Target, bacterial thioredoxin: MANIIEANAATFDDLLTNDLPVVIDFWAPWCGPCRMLSPVVDEIAGELEGKIVVAKCNVDENQDLAMKYGVMSIPTIVMLKGGSEVMRSVGAVPKPKLKGDIEANL

Starting nanobody, numbered sequentially along the chain: QLQLVESGGGLVQAGGSMRLSCAASRNIINYVVGWHRQAPGKQRELVAKIEGDRTDYADSVKGRFTISRDNTKNTVYLQMNSLKVEDTAVYYCAALDGITYRLYWGQGTQVTVSS

Folding the sequences together gives this model.
């Protein structure tokens, strides 16, 4: 099983300095579409293990991080390379679209 | 763009009651609306939500708090009864658009329960 990192103030610097691309899922527990997307993110994390790092950021607990990346809708996926944003995906999109967008930016 | 303004907070003695209001700048019938709270040194937690006619509550407030909606006033309420000192927190209203998934937060209202 791929490790999913909890993205928060304690872990975020390690995510920004990671050698691999980082995919961050901004979500909240009371968000229905977020719960629909979560297993899709888990599947992609396993399929791209070794090629990406996957993290999840609960925006209820991390308003500052959500603000830093301009996350105004949830779920939102933000992909970083070397700490810089290279892609984002808004909403509970189908797995082939999300995985394809991630792979296009590896 | 949706604006949310909380009101009704203040100081109340333990065992007392208080009603919070969350006034929305426009119709919120298709939104999921939640009341959250953040006590000093704690993470923000959902205490109640309303989606259409469905309501859910955190175990810590069940039976004491009631969330309700008045769509003619674009307002969601949190009726808080049998208040305890541990209910002391900043209470935030949040709304999630069921169509666009846009998330909006109010700026919060302080509730202080004294013994």
């Amino acid at each position: 099983m791929a490790n999913i990192i909890e993205a928060n103030a304690a872990t975020f610097d390690d995510l920004l300095t990671n050698d691999l691309p980082v995919v961050i899922d901004f979500w909240a527990p009371w968000c229905g579409p977020c719960r629909m997307l979560s297993p899709v993110v888990d599947e992609i994390a396993g399929e791209l293990e070794g090629k990406i790092v996957v993290a999840k950021c609960n925006v209820d607990e991390n308003q500052d991080l959500a603000m830093k990346y301009g996350v105004m809708s949830i779920p939102t996926i933000v992909m970083l390379k070397g700490g810089s944003e290279v892609m984002r995906s808004v909403g509970a999109v189908p797995k082939p679209k999300l995985k394809g967008d991630i792979e296009a930016n590896l | 763009q949706l604006q949310l303004v909380e009101s009704g907070g203040g100081l109340v003695q333990a065992g007392g009651s208080m009603r919070l209001s969350c006034a929305a700048s426009r119709n919120i019938i298709n939104y999921v609306v939640g009341w959250h709270r953040q006590a000093p040194g704690k993470q923000r937690e959902l205490v109640a939500k309303i989606e259409g006619d469905r309501t859910d509550y955190a175990d810590s407030v069940k039976g004491r708090f009631t969330i309700s909606r008045d769509n003619t006033k674009n307002t969601v309420y949190l009726q808080m009864n049998s208040l305890k000192v541990e209910d002391t927190a900043v209470y935030y209203c949040a709304a999630l658009d069921g169509i666009t998934y846009r998330l909006y937060w109010g700026q919060g209202t302080q509730v202080t329960v004294s013994s």

All structures and effects were computed, with outcomes drawn from scoring of the modelled interface rather than from experiment.

## Candidate 1

Two CDR3 mutations, A to F at position 94 and L to F at position 96, had a positive predicted effect. F94 lay against target W30, as alanine had, while F96 kept the leucine's contacts with target W30, C31 and I74 and added P33. The rings probably covered this nonpolar patch more fully. This candidate became the template, the design on which further mutations were made.

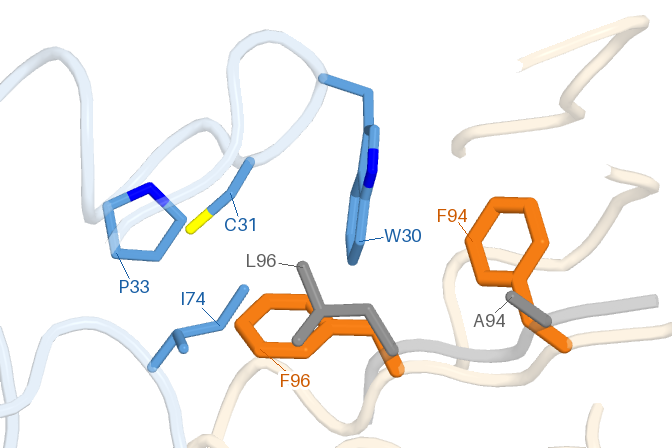
A to F at position 94 and L to F at position 96, with old side chains in gray, new ones in orange and target W30, C31, P33 and I74 in blue. Here and below, any dashes link polar atoms that lie close in one sampled model; the description keeps to bonds found in a majority of the models.

## Candidate 2

K to Y at position 49 in CDR2, with R to Y at position 102 in CDR3, was inferior by the score. Y49 touched target W30 as lysine had, but Y102 only grazed target M72 and S73, where arginine had rested against M72. A new salt bridge between binder E51 and target R35 evidently did not compensate, and the template was retained.

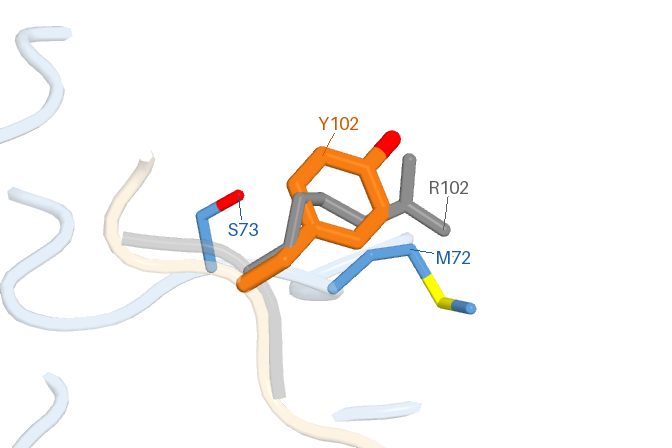
R to Y at position 102, beside target M72 and S73.

## Candidate 3

The predicted effect of K to S at position 49 with F to Y at position 96 was positive. Serine largely withdrew from target W30. Y96 preserved the phenylalanine's contacts and added a hydrogen bond to the backbone of target I74. That bond was a plausible source of the gain, although neither mutation was tested alone. Both were carried forward.

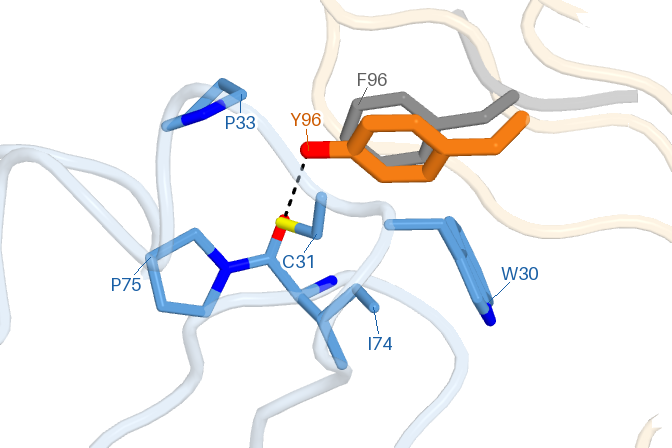
F to Y at position 96, among target W30, C31, P33, I74 and P75.

## Candidate 4

Mutating Y to S at position 101 in CDR3 had a strongly negative predicted effect. The main-chain hydrogen bond with target I74 survived, but the ring's contacts with target P33 and G91 disappeared. Serine was probably too small and polar to cover this surface, and it was not kept.

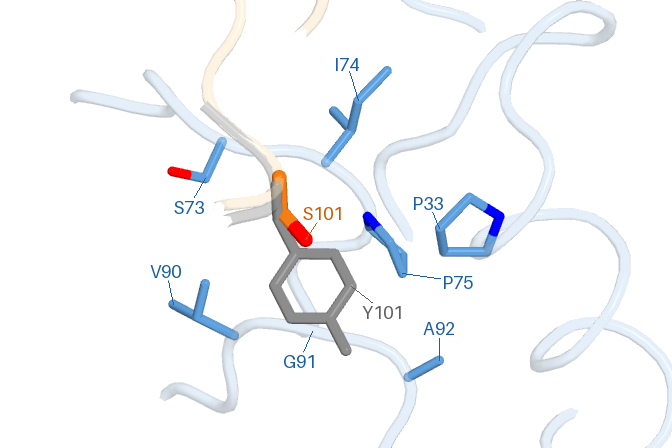
Y to S at position 101, near target P33, I74 and G91.

## Candidate 5

Y to T at position 101 left the score essentially unchanged. Threonine lost target G91 but kept the backbone bond to I74 and, unlike serine, still reached P33. Its extra methyl group may have supplied enough nonpolar contact with the proline. The template kept Y101.

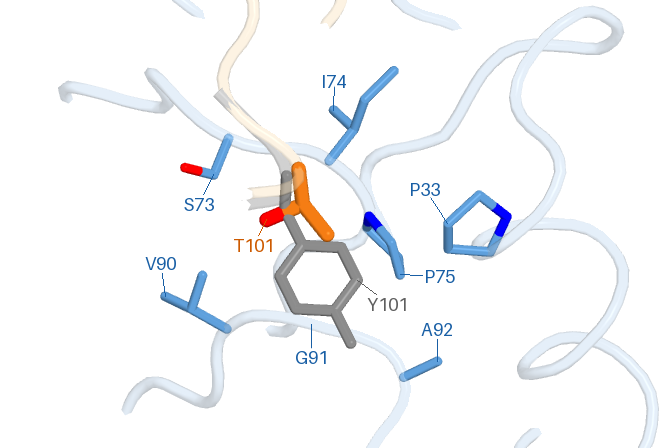
Y to T at position 101, near target P33, I74 and G91.

## Candidate 6

Reverting F to A at position 94 gave an inferior score. Alanine still touched target W30, and binder H36 gained contact with it, but a methyl group presumably buried less of the indole than a phenyl ring did. F94 was retained.

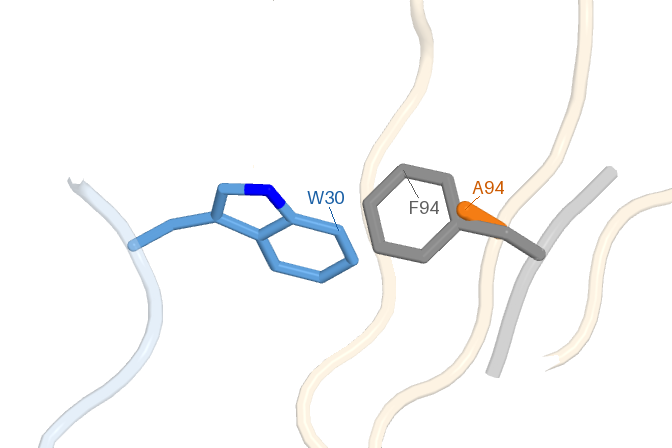
F to A at position 94, against target W30.

## Candidate 7

Y to T at position 96, together with R to N at position 102, was far inferior by the score and was discarded. The model could not place the binder reliably, so the new contacts were unknown. In the template, R102 only brushed target M72 and S73, making loss of the Y96 ring and its hydrogen bond the likelier cause.

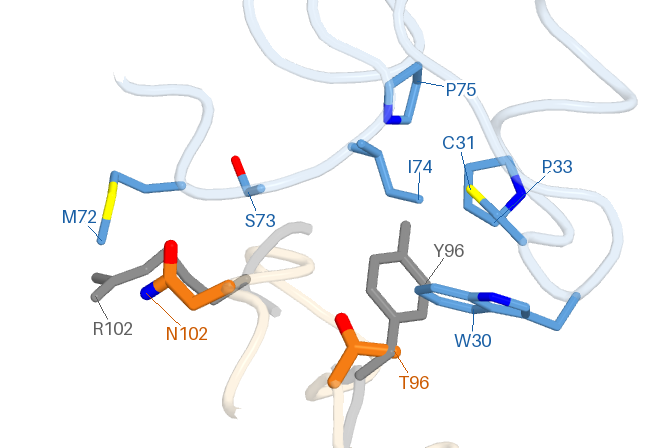
Y to T at position 96 and R to N at position 102, with target W30, P33, M72 and I74.

## Candidate 8

For S to D at position 49, the predicted effect was positive. Aspartate settled against target W30, which serine had scarcely reached. Its somewhat greater length may have filled a gap beside the indole, though the contacts did not show whether its charge mattered. D49 entered the template.

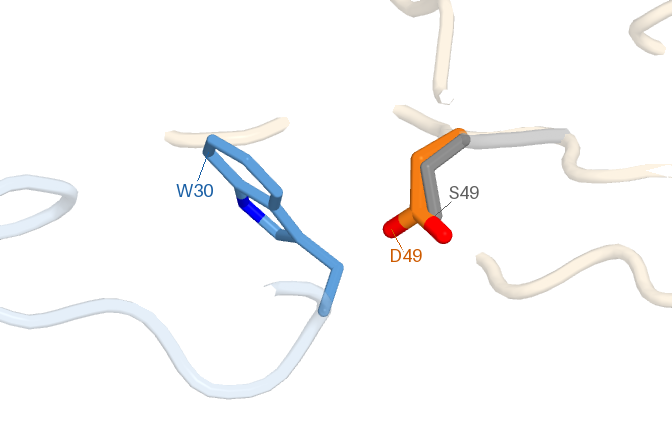
S to D at position 49, beside target W30.

## Candidate 9

Y to L at position 96 had a large negative predicted effect. Leucine still met target W30 and C31, but lost P33 and I74, including the hydrogen bond. This single mutation suggested that the site favored the reach and hydroxyl of tyrosine over hydrophobicity alone. Y96 stayed.

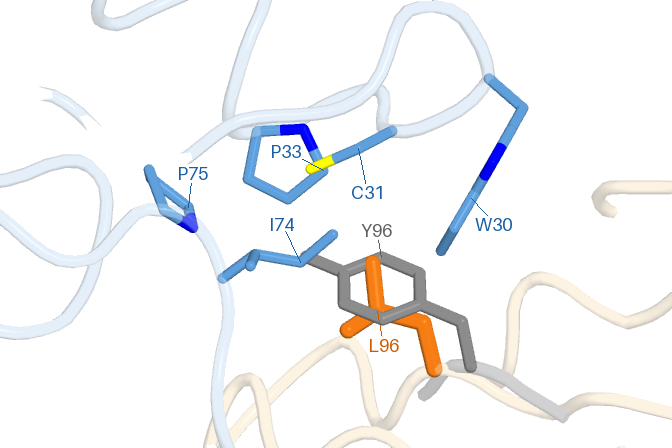
Y to L at position 96, among target W30, C31, P33 and I74.

## Candidate 10

Combining V to T at position 32 in CDR1 with Y to H at position 101 produced a far inferior score and no dependable binding mode. In the template, V32 touched target W30 and Y101 covered target P33, V90 and G91. Added polarity may have been unsuitable at either site, and neither mutation was adopted.

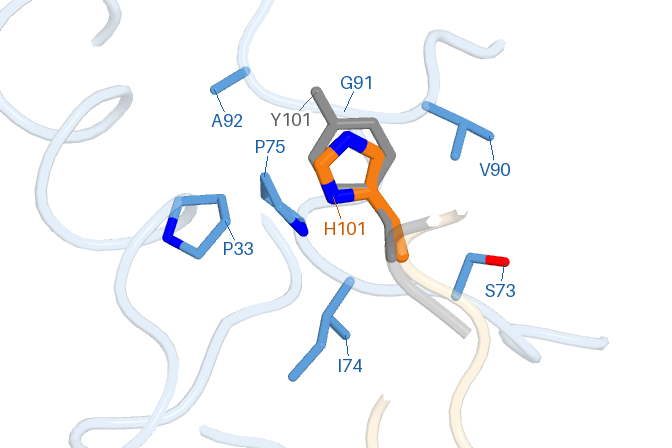
Y to H at position 101, near target P33, I74, V90 and G91.

## Candidate 11

With D to E at position 49 and Y to V at position 101, the predicted effect was strongly negative. The mutations replaced one side chain touching target W30 and another spanning target P33, V90 and G91. The resulting complex was too uncertain for contacts to explain the decline, and the template stood.

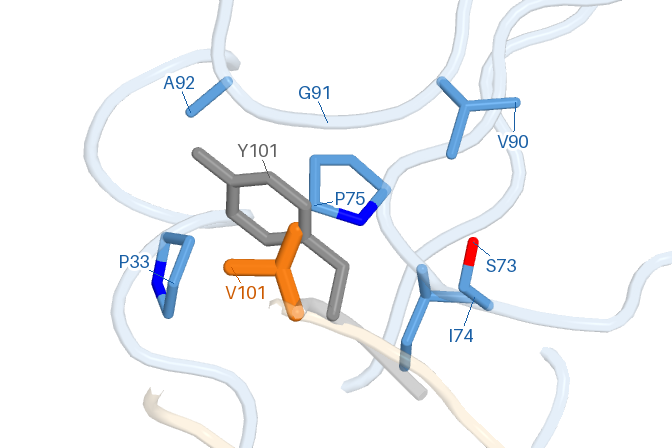
Y to V at position 101, near target P33, I74, V90 and G91.

## Candidate 12

D to K at position 49 with Y to T at position 101 was far inferior by the score. Lysine still touched target W30, but binder L46 no longer did. T101 kept target P33 and the backbone bond to I74 while losing V90 and G91. Threonine had been neutral in candidate 5, which pointed to the long, cationic lysine, although Y101 may have mattered more in this template. Both mutations were dropped.

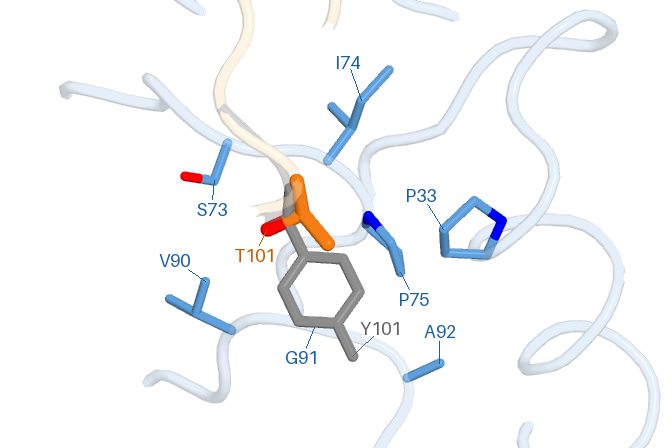
Y to T at position 101, near target P33, I74, V90 and G91.

## Candidate 13

Two reversions, F to A at position 94 and Y to L at position 96, had a strongly negative predicted effect. Both positions still touched target W30, and L96 also reached C31 and I74, but the P33 contact and the hydrogen bond to I74 were gone. This agreed with the single reversions, and both aromatic residues were retained.

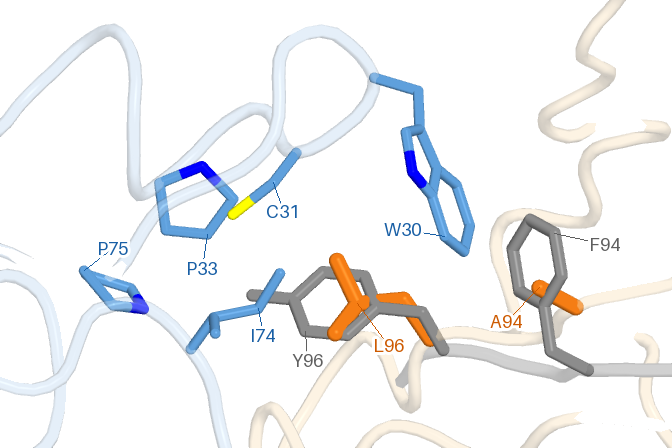
F to A at position 94 and Y to L at position 96, with target W30, C31, P33 and I74.

## Candidate 14

The candidate carrying F to L at position 94 and G to D at position 98, both in CDR3, was far inferior by the score. L94 stayed against target W30, but binder D49 lost that contact. D98 pressed on target P33, which glycine had only skimmed. Loss of the ring, a charge beside proline or reduced loop flexibility could each have contributed. The template was unchanged.

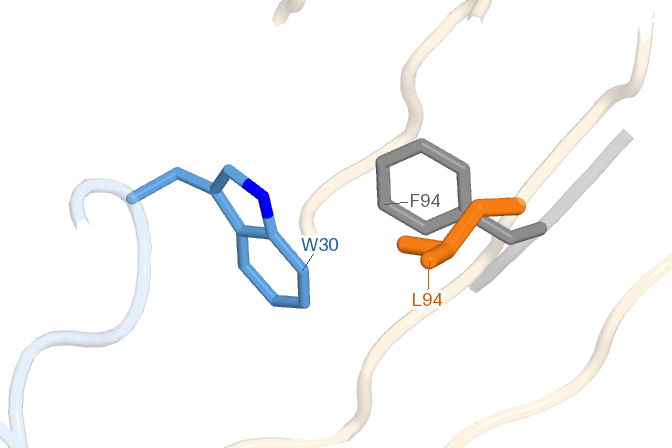
F to L at position 94, against target W30.

## Candidate 15

E to W at position 51 in CDR2 had a large negative predicted effect and was rejected. Glutamate had made only marginal contact with target W30. The bulky indole may not have fitted there, but no trustworthy arrangement of the complex was obtained to confirm this.

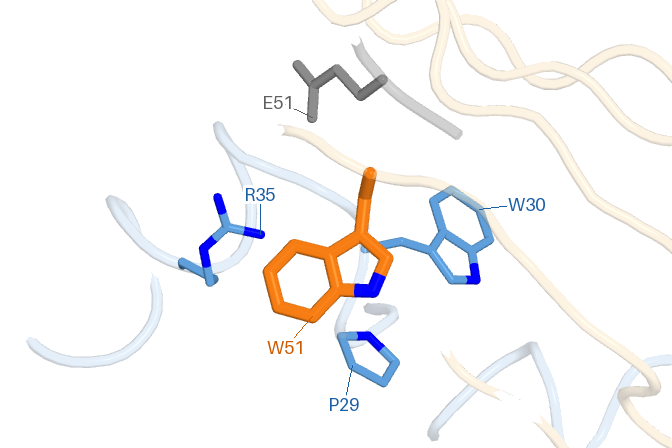
E to W at position 51, near target P29, W30 and R35.

## Candidate 16

Pairing Y to L at position 101 with L to W at position 103 in CDR3 gave a far inferior score. L101 kept target P33 and the backbone bond to I74 but lost V90 and G91. W103 kept target W30 and spread over V59, V71, M72, S73 and I74, yet the main-chain hydrogen bond with M72 was lost. Binder V32 and D49 also left target W30, suggesting that the added bulk disturbed the surrounding fit. Neither mutation was kept.

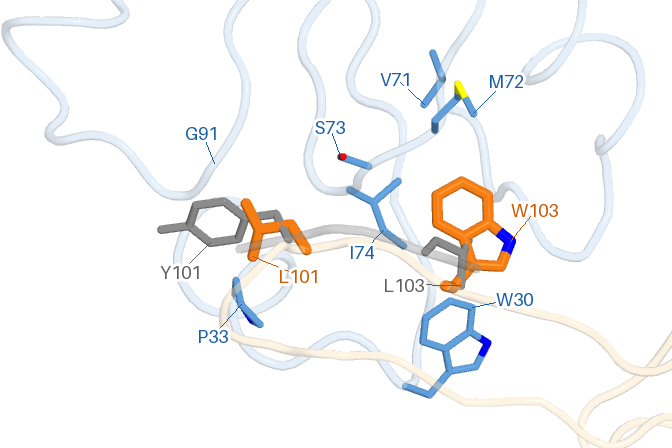
Y to L at position 101 and L to W at position 103, with target W30, P33, M72 and I74.

## Candidate 17

The predicted effect of Y to R at position 96 with R to N at position 102 was strongly negative, and the binder's placement was unresolved. A flexible, charged arginine probably substituted poorly for the ring lying against target W30, C31, P33 and I74. However, N102 was also present in candidate 7 and could not be excluded as a cause. The template was retained.

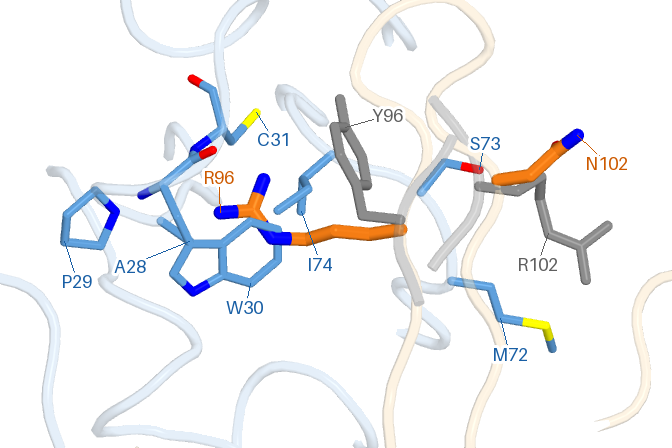
Y to R at position 96 and R to N at position 102, overlaid on the template's pose, with target W30, C31, M72 and I74.

## Resulting design and target preferences

Candidate 8 was the best overall and was far superior to the starting nanobody by the score. It carried K to D at position 49, A to F at position 94 and L to Y at position 96, and its interface was predicted with confidence.

Final sequence: QLQLVESGGGLVQAGGSMRLSCAASRNIINYVVGWHRQAPGKQRELVADIEGDRTDYADSVKGRFTISRDNTKNTVYLQMNSLKVEDTAVYYCFAYDGITYRLYWGQGTQVTVSS

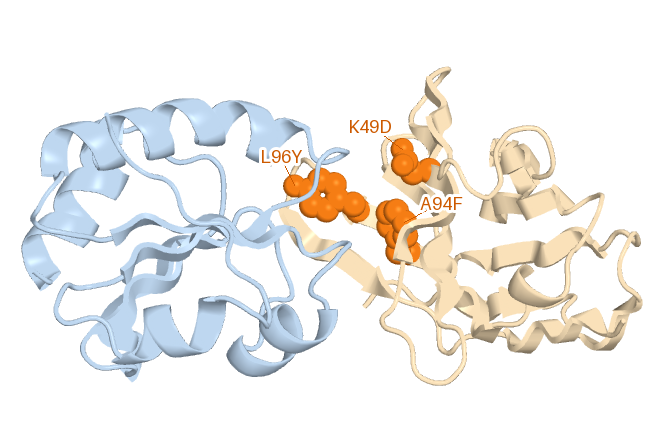
The final complex, with the target in pale blue, the binder in pale orange and side chains that differ from the start as orange spheres.

The predictions favored enclosing target W30 with binder V32, L46, D49, F94, Y96 and L103. Position 94 did best with phenylalanine, position 49 with aspartate, and position 96 with tyrosine, which combined nonpolar contact with a hydrogen bond to the target backbone. Binder positions 101 and 103 formed main-chain bonds with target I74 and M72, respectively, and position 101 appeared to need a side chain reaching target P33, with tyrosine the safest choice. Framework residues H36, Q43, R44 and W105 met the polar target residues D60, Q63 and D64 but were never varied.

The predictions disfavored alanine at position 94, leucine at 96, serine at 101 and tryptophan at 51. On the weaker evidence of paired mutations, they also argued against lysine at position 49 and against extra bulk at 103 that cost a backbone hydrogen bond.